# Minibinder design against Peptidase inhibitor family I36

The target is Peptidase inhibitor family I36, from Nonomuraea.

Target sequence: MFSRVARSLAAPALATLAAMAIATSTATPASAATTAGAAVAADKLALCKPGMFCIFGDTGYRGLFFGSATNVPNVGTATAPFGFNINDHTSSFWNRTGRTMCLFTHTNFRTPLQWQRANSTAIAVGIPPNEFTPNVGKLANDATSSFAACAQT

Starting binder sequence: MKKENIVVIEGVEIDKREVIEIKIKPKYSGGRKWTNLEIYMRDKDSGEPYIINFWKPESPENEAEFEYYKKEIKK

This is the structural model for those sequences.
């Protein structure tokens, strides 16, 4: 009951709550790609189309890319000639869906994973719309087997 | 305006010119059957190969929907 009425973004003392408001609706991870420098392979953020949840095999949105607009009960489906399977190799993500997404350590949406917020030591489980991290952190690194909207039962 | 190369799949705009191959496969996971749409892509700018992958419960309706997408991509 708040989102539309907030005109002034930097609310006074209450701003801490409003400022935390998923300011995210306009935030993107694009700047990381442009500052990486030529020696490092470019990140793959451009592959993550609107409407998809995207996971990346390496930190910084690099490595093997996997994206979907559906719940994915098993990420282990990559086939030749593209080489390896992204199962258990997720290191970064970008949620371009309109839903709060969860990563799961087991196939078929079992056992939600905790992940590390970008530029922080803070840990979360749900991934709000438009949220991204260049490094999912030790708890989620190399552990993802499925992903889905968190509310899918 | 650019629509002739775009197929919208599950709300995602796919450029047909970037598609290498598109397959519909039955899959089993969690004791149930799924229909899986695999789209093998090559990014035009970087040349990077990648996959977009969609899962839906197996049903005649979902299979028909995925077959429709495959036909549109191959036009």
């Amino acid at each position: 009951m708040f989102s539309r009425v907030a005109r002034s973004l930097a609310a006074p003392a209450l701003a801490t709550l409003a400022a935390m408001a998923i300011a995210t609706s306009t935030a993107t991870p694009a700047s990381a790609a442009t500052t990486a420098g030529a020696a490092v392979a470019a990140d793959k953020l451009a592959l993550c189309k609107p409407g998809m949840f995207c996971i990346f095999g390496d930190t910084g949105y690099r490595g093997l890319f996997f994206g979907s607009a559906t719940n994915v009960p098993n990420v282990g489906t990559a086939t030749a000639p593209f080489g390896f399977n992204i199962n258990d190799h997720t290191s970064s993500f970008w949620n371009r869906t309109g839903r709060t997404m969860c990563l799961f350590t087991h196939t078929n949406f079992r056992t939600p994973l905790q992940w590390q917020r970008a530029n922080s030591t803070a840990i979360a489980v749900g991934i709000p719309p438009n949220e991204f991290t260049p490094n999912v952190g030790k708890l989620a690194n190399d552990a993802t087997s499925s992903f889905a909207a968190c509310a899918q039962t | 305006m650019k629509k002739e190369n775009i197929v919208v799949i599950e709300g995602v705009e796919i450029d047909k010119r970037e598609v290498i191959e598109i397959k519909i496969k039955p899959k089993y996971s969690g004791g149930r059957k799924w229909t899986n749409l695999e789209i093998y892509m090559r990014d035009k700018d970087s040349g990077e190969p990648y996959i977009i992958n969609f899962w839906k419960p197996e049903s005649p309706e979902n299979e028909a929907e995925f077959e429709y997408y495959k036909k549109e991509i191959k036009k």

All structures and binding effects described here are computed predictions, and none has been measured.

## The binder's fifth strand and its neighbours

The first mutant applies p.Glu48Met and p.Ile52Arg to the starting design, its parent, and the predicted effect is strongly negative. In the parent, binder Glu48 forms a salt bridge with target Lys44, while binder Ile52 rests against target Lys49 and Met52. The mutant cannot be placed reliably on the target. Removing an acid near one lysine and adding a positive charge near another could both contribute.

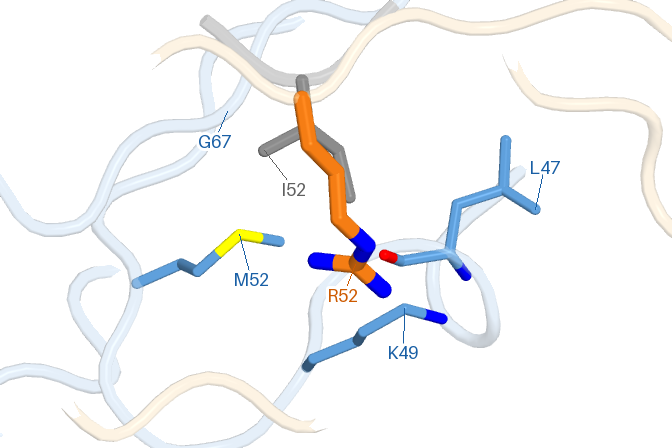
The p.Ile52Arg change laid onto the parent's pose, with the old side chain gray, the new one orange, and target Leu47, Lys49, Met52 and Gly67 blue. In every panel, a dashed line is a polar contact in that particular model; the text follows the consensus of the predictions, so the two can differ.

With p.Glu38Ala and p.Asn53Ala, the predicted effect is positive. Binder position 38, in the fourth strand, gives up a faint contact with target Thr77. In the fifth strand, Ala53 still lies against target Phe66 and keeps its backbone hydrogen bonds to target Gly67 and Ser68. Binder Ile51 gains a backbone bond to that same glycine, so the smaller side chains may let the strands of the two proteins pair more closely. Both changes are carried forward in the new parent.

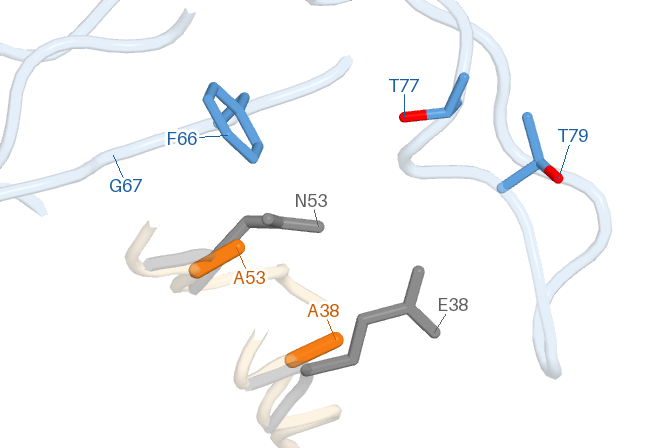
The p.Asn53Ala and p.Glu38Ala changes with target Phe66, Gly67, Thr77 and Thr79.

Combining p.Gly30Ala with p.Tyr40Arg has a negative predicted effect, and the parent stays. The binder loop at position 30 trades a backbone hydrogen bond to target Asn108 for simple packing. Arg40, in the fourth strand, meets target Phe82 as the tyrosine did. New contacts from binder Glu10 to target Thr70, and from binder Lys25 and Lys27 to target Pro81, do not compensate. The cost may lie in the lost bond or in placing a charge by a hydrophobic patch.

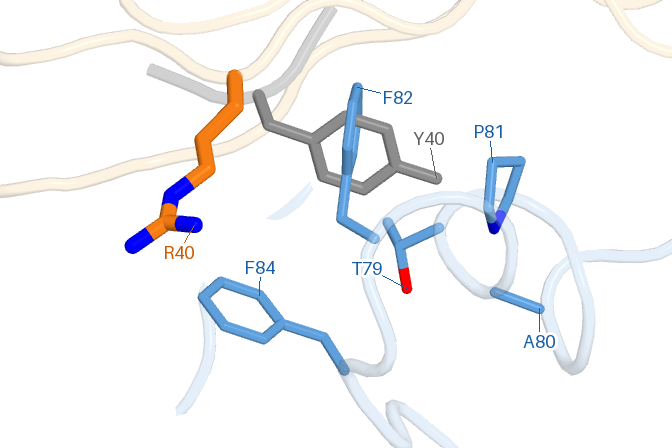
The p.Tyr40Arg change beside target Pro81, Phe82 and Phe84.

The predicted effect of p.Glu13Trp with p.Asp43Phe is strongly negative. In the parent, second-strand Glu13 grazes target Lys49 and fourth-strand Asp43 sits against target Leu47. No dependable complex emerges for the mutant. Although phenylalanine might seem a good partner for leucine, these changes replace acids with bulky rings near a lysine-bearing stretch of the target, which may spoil both fit and charge balance.

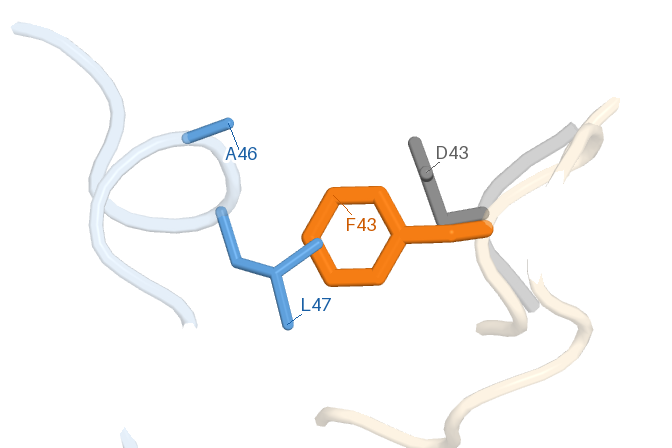
The p.Asp43Phe change laid onto the parent's pose, near target Ala46 and Leu47.

## Aromatic side chains across the binder's sheet

For p.Glu21Met with p.Trp34Tyr, the predicted effect is neutral, and neither change is kept. Binder position 21, in the third strand, has no lasting target contact before or after. Fourth-strand Trp34 spans target Pro73 and Phe109, whereas the smaller tyrosine reaches only the proline, which binder Ser29 now touches too. Binder Tyr50 loses its hydrogen bond and packing with target Lys49 at no evident net cost.

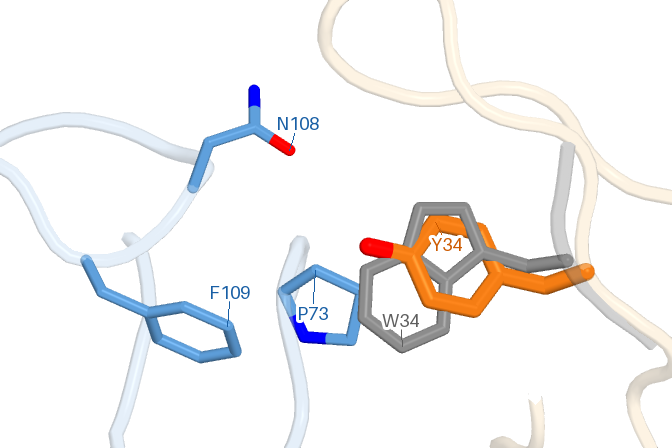
The p.Trp34Tyr change with target Pro73, Asn108 and Phe109.

A mutant carrying p.Tyr50Arg and p.Phe54Met shows a strongly negative predicted effect. Both rings belong to the binder's fifth strand. Tyr50 lies against target Leu47, Lys49 and Phe65 and hydrogen-bonds to the lysine, while Phe54 covers target Ala69 and Thr70. The mutant's position on the target is uncertain. Arginine may be repelled by the lysine, and flexible methionine may be a poor substitute for a flat ring.

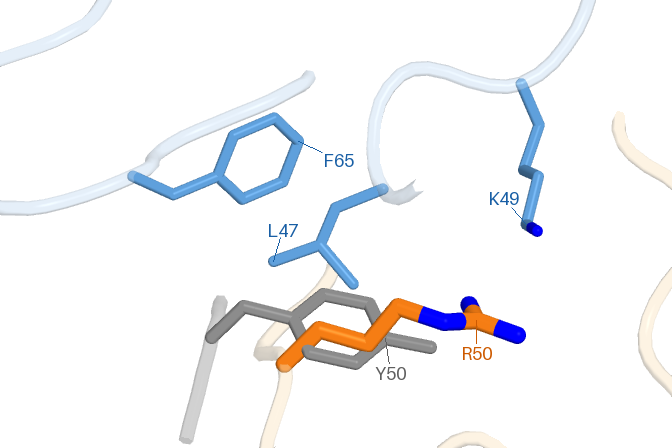
The p.Tyr50Arg change among target Leu47, Lys49 and Phe65.

Together, p.Glu21Lys and p.Tyr40Ile are neutral in predicted effect. Binder Lys21 reaches target Phe82, which the glutamate did not, and binder Ile40 retains the tyrosine's contact with that ring. Binder Tyr50 again lets go of target Lys49. Position 40 apparently does not need to be aromatic, though the parent remains as it was.

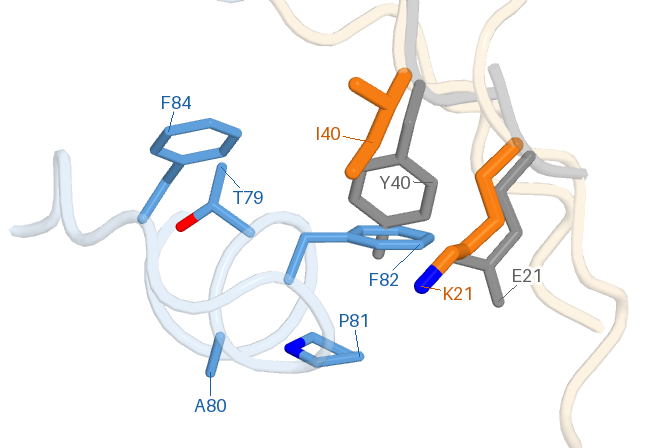
The p.Tyr40Ile and p.Glu21Lys changes near target Pro81, Phe82 and Phe84.

When p.Tyr50Ile accompanies p.Ile51Val, the predicted effect is strongly negative. The parent's Ile51 nestles among target Phe66, Phe82 and Phe84 while its backbone pairs with target Gly67, and its neighbour Tyr50 covers target Leu47, Lys49 and Phe65. No trustworthy binding arrangement is found for the mutant. Both replacements are hydrophobic but smaller, suggesting that this stretch needs reach and shape as well as nonpolar character.

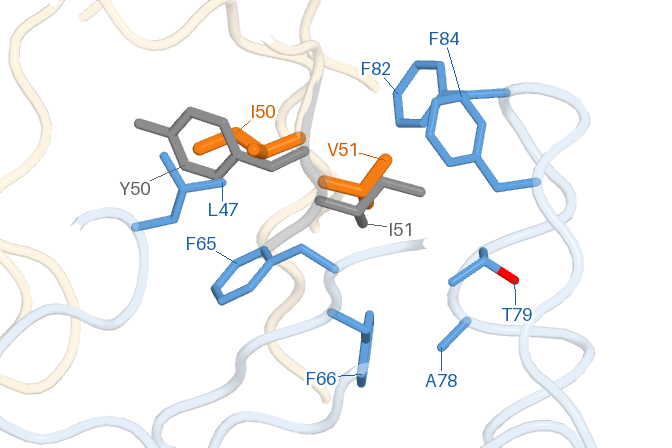
The p.Ile51Val and p.Tyr50Ile changes with target Leu47, Phe65, Phe66, Phe82 and Phe84.

Pairing p.Glu21Trp with p.Trp34Tyr gives a neutral predicted effect, and the parent is retained. Even tryptophan finds no consistent target contact from binder position 21. Binder Tyr34 again keeps target Pro73 and loses Phe109, with binder Ser29 joining it at the proline, and binder Tyr50 no longer rests on target Lys49. Both Tyr34 mutants suggest that the contact with target Phe109 is dispensable.

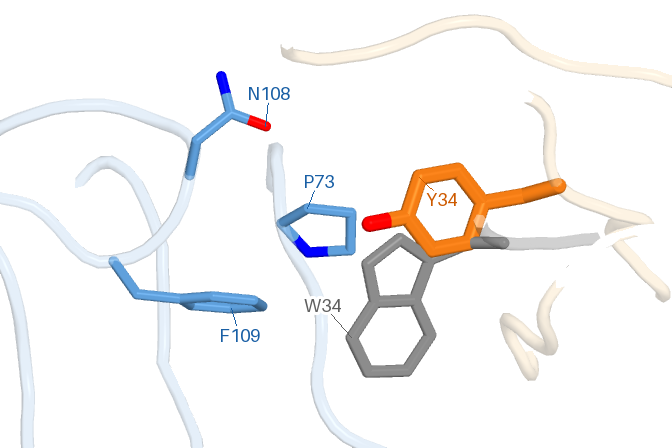
The p.Trp34Tyr change facing target Pro73, Asn108 and Phe109.

## The binder's Glu10 loop and the patch around target Met52

The changes p.Glu10Ala and p.Ile52Val have a strongly negative predicted effect. In the binder loop, Glu10 brushes target Ala69 and Thr70, while alanine brushes only the former. Binder Val52 still meets target Met52 but falls short of Lys49, and binder Tyr50 also loses its packing against that lysine. The shorter side chain may leave the lysine's hydrocarbon stem poorly covered in this parent.

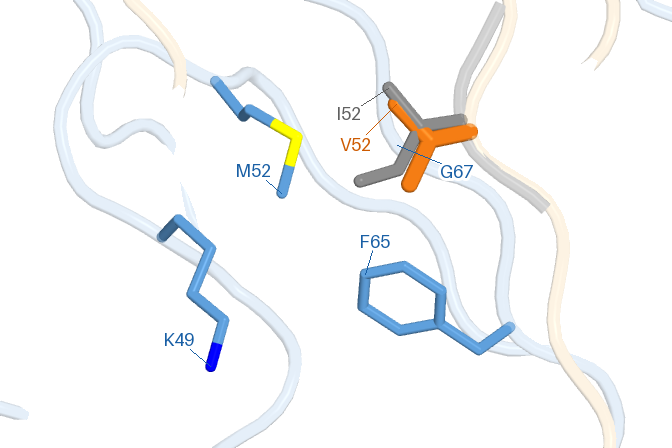
The p.Ile52Val change with target Lys49, Met52, Phe65 and Gly67.

With p.Glu10Ala and p.Ile52Met, the predicted effect is negative. The binder's new methionine reaches both Lys49 and Met52 of the target, although binder Tyr50 loses its hydrogen bond to the lysine. Because this mutant and the previous one share p.Glu10Ala, the comparison favors methionine over valine here, perhaps for its length. It does not show how much of either setback comes from the loop change.

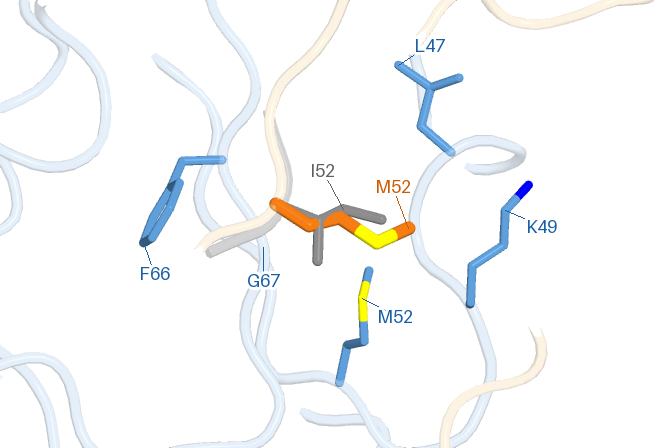
The p.Ile52Met change beside target Leu47, Lys49 and Met52.

For p.Glu10Gln plus p.Ile20Phe, the predicted effect is strongly negative. The parent's Glu10 only skims target Ala69 and Thr70, and its third-strand Ile20 has no persistent contact with the target, yet the mutant has no reliable placement. The contacts do not explain this result.

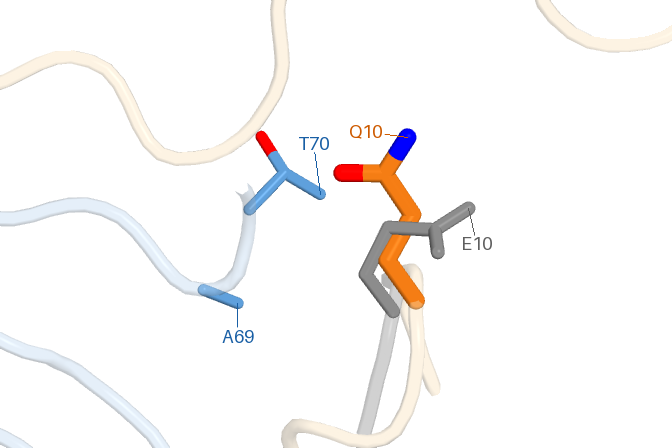
The p.Glu10Gln change near target Ala69 and Thr70.

Introducing p.Gly11Trp and p.Ile52Thr also gives a strongly negative predicted effect. In the parent, loop residue Gly11 lightly touches target Pro50, and Ile52 leans on target Lys49 and Met52. How the mutant would sit is unresolved. Tryptophan could strain a turn suited to glycine, while threonine brings a hydroxyl to a largely nonpolar contact, and either might be responsible.

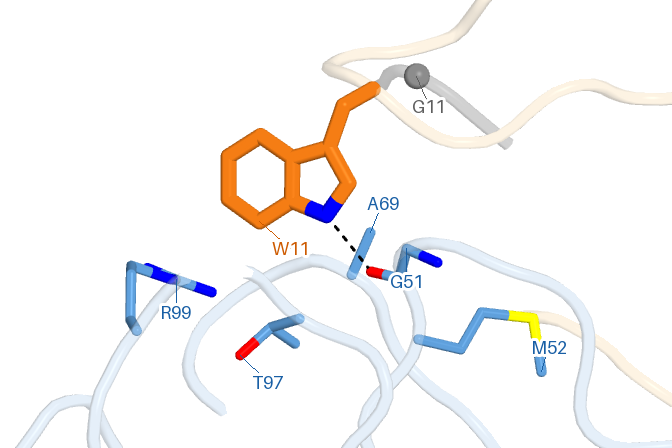
The p.Gly11Trp change with target Gly51, Met52, Ala69, Thr97 and Arg99.

## The face toward target Thr70, Thr77 and Phe82

The predicted effect of p.Met41Tyr and p.Arg42Leu is neutral, and they are not carried forward. Neither fourth-strand position steadily engages the target in the parent. Binder Tyr41 makes only glancing contact with target Lys49 and Phe82, and binder Leu42 finds no stable partner. Elsewhere, binder Glu10 settles against target Thr70 as binder Tyr50 releases target Lys49. The changed positions appear peripheral to the interface.

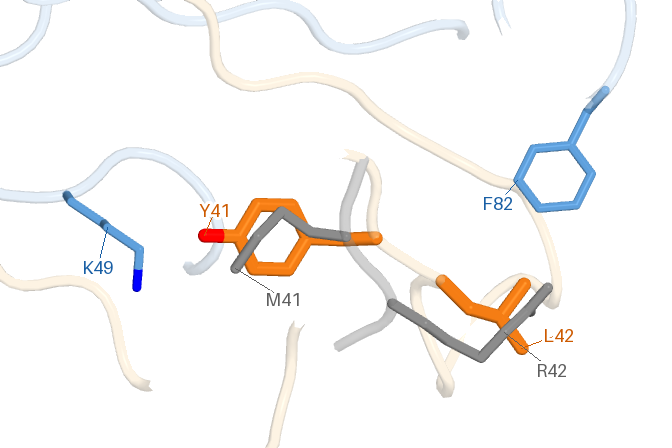
The p.Met41Tyr and p.Arg42Leu changes with target Lys49 and Phe82.

A mutant with p.Lys27Leu and p.Trp55Arg has a strongly negative predicted effect. The parent's third-strand Lys27 is in marginal contact with target Thr77. Its fifth-strand Trp55 lies over target Val72 and Pro73 and makes a backbone hydrogen bond to target Thr70. The mutant yields no convincing complex, plausibly because charged arginine cannot replace a broad ring on this nonpolar surface, though the change at position 27 may contribute.

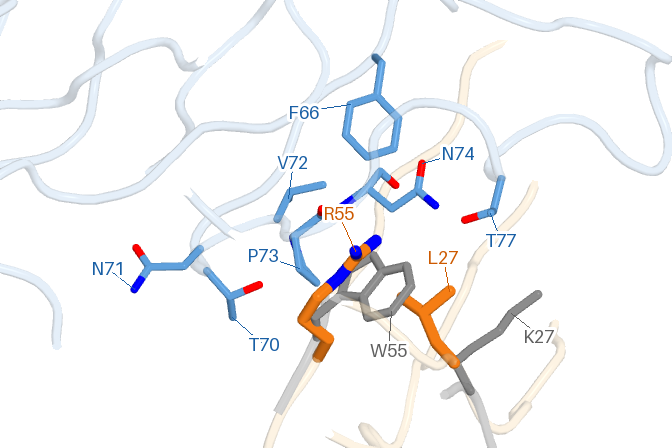
The p.Trp55Arg and p.Lys27Leu changes laid onto the parent's pose, with target Thr70, Val72, Pro73 and Thr77.

Making p.Glu10Arg alongside p.Phe54Leu produces a strongly negative predicted effect. Both binder positions face target Ala69 and Thr70 in the parent, Glu10 loosely and Phe54 closely. The mutant's contacts cannot be assigned with confidence. Leucine may cover this patch less well than a ring does. Every mutant that replaces binder Glu10 also fares poorly, so the acid may matter, but it is never changed alone.

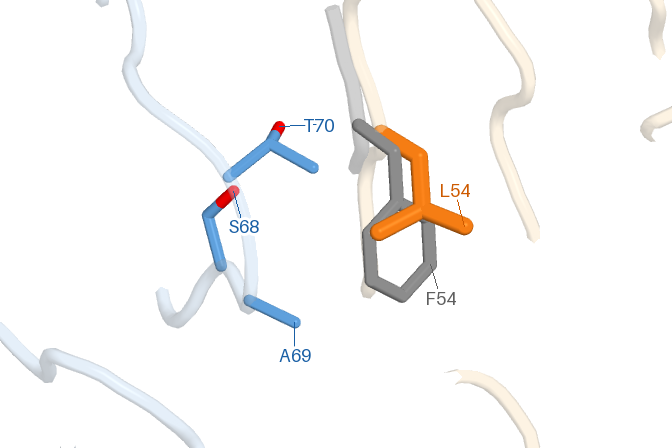
The p.Phe54Leu change beside target Ser68, Ala69 and Thr70.

For p.Lys27Glu with p.Tyr40Leu, the predicted effect is positive. Binder Glu27 sits against target Thr77 and hydrogen-bonds to it, where lysine hardly reached. Binder Leu40 contacts target Phe84 as well as Phe82. A carboxylate suits a threonine hydroxyl and leucine suits an aromatic cluster, so either change could account for the gain.

The binder's fifth strand adjusts too: Ile51 adds a backbone bond with target Phe65, and Trp55 reaches target Phe66. Binder Tyr50 and Ile52 both lose contact with target Lys49. This mutant becomes the parent.

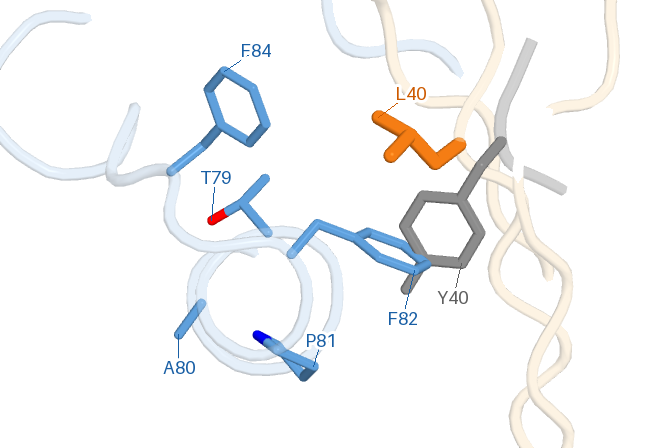
The p.Tyr40Leu change with target Thr79, Pro81, Phe82 and Phe84.

Against this parent, p.Ile52Ala with p.Trp55Tyr has a neutral predicted effect and is not kept. Binder Ala52 leaves target Met52 and only grazes Phe66 and Gly67. Binder Tyr55 loses target Phe66 but keeps Val72, Pro73, Ala78 and the backbone bond to Thr70, and adds a hydrogen bond to Thr77. Binder Glu48 and Tyr50 gain packing against target Lys44 and Lys49 respectively, while binder Ile51 loses its bond with target Phe65. Position 52 may matter less in this parent, where it has already left Lys49, or the gains may offset its loss.

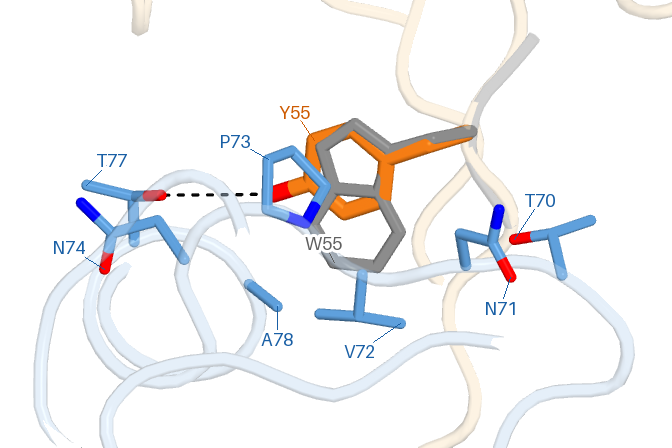
The p.Trp55Tyr change with target Thr70, Val72, Pro73, Thr77 and Ala78.

The combination of p.Lys3Glu and p.Trp55Tyr is likewise neutral in predicted effect, leaving the parent in place. Binder loop position 3 makes no sustained target contact with either charge. Binder Tyr55 again gives up target Phe66 and retains the tryptophan's other contacts, now hydrogen-bonding to both target Thr77 and the backbone of target Ala78. These polar bonds may make up for the smaller ring.

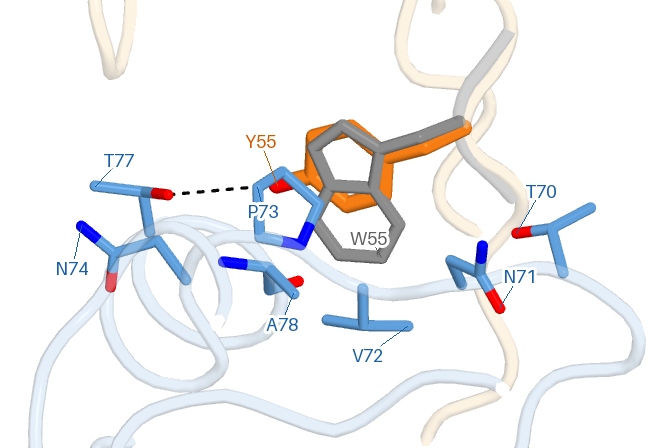
The p.Trp55Tyr change near target Val72, Pro73, Thr77 and Ala78.

## The whole interface

The best design overall carries p.Lys27Glu, p.Glu38Ala, p.Tyr40Leu and p.Asn53Ala. Their combined predicted effect relative to the start is positive, and the interface is modelled with confidence.

Final binder sequence: MKKENIVVIEGVEIDKREVIEIKIKPEYSGGRKWTNLAILMRDKDSGEPYIIAFWKPESPENEAEFEYYKKEIKK

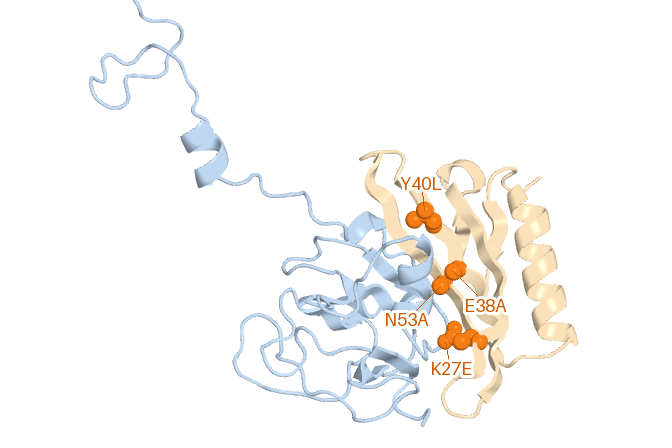
The final complex, with the target pale blue, the binder pale orange and the side chains that differ from the start as orange spheres.

The predictions favor a binder whose fifth strand pairs with the target's backbone at Phe65 and Gly67, through binder positions 51 and 53. Along that strand, they favor Tyr50 against target Leu47 and Phe65, Ile51 among target Phe66, Phe82 and Phe84, and Phe54 over target Ala69 and Thr70. Alanine suffices at binder position 53, and either tryptophan or tyrosine serves at 55. Isoleucine is the safest choice at binder position 52, although alanine is tolerated alongside Tyr55 once Glu27 and Leu40 are present.

Around that strand, the favored binder has a small residue at 38, leucine at 40 facing the target's phenylalanines, glutamate at 27 bonding to target Thr77, and an aromatic ring at 34 over target Pro73. It keeps Glu48 paired with target Lys44.

The predictions discourage arginine at binder positions 40, 50, 52 and 55, smaller side chains at 50, 51 and 54, bulky rings at 11, 13, 20 and 43, and replacement of Glu10. Because changes always come in pairs, each of these preferences is an inference about the individual position.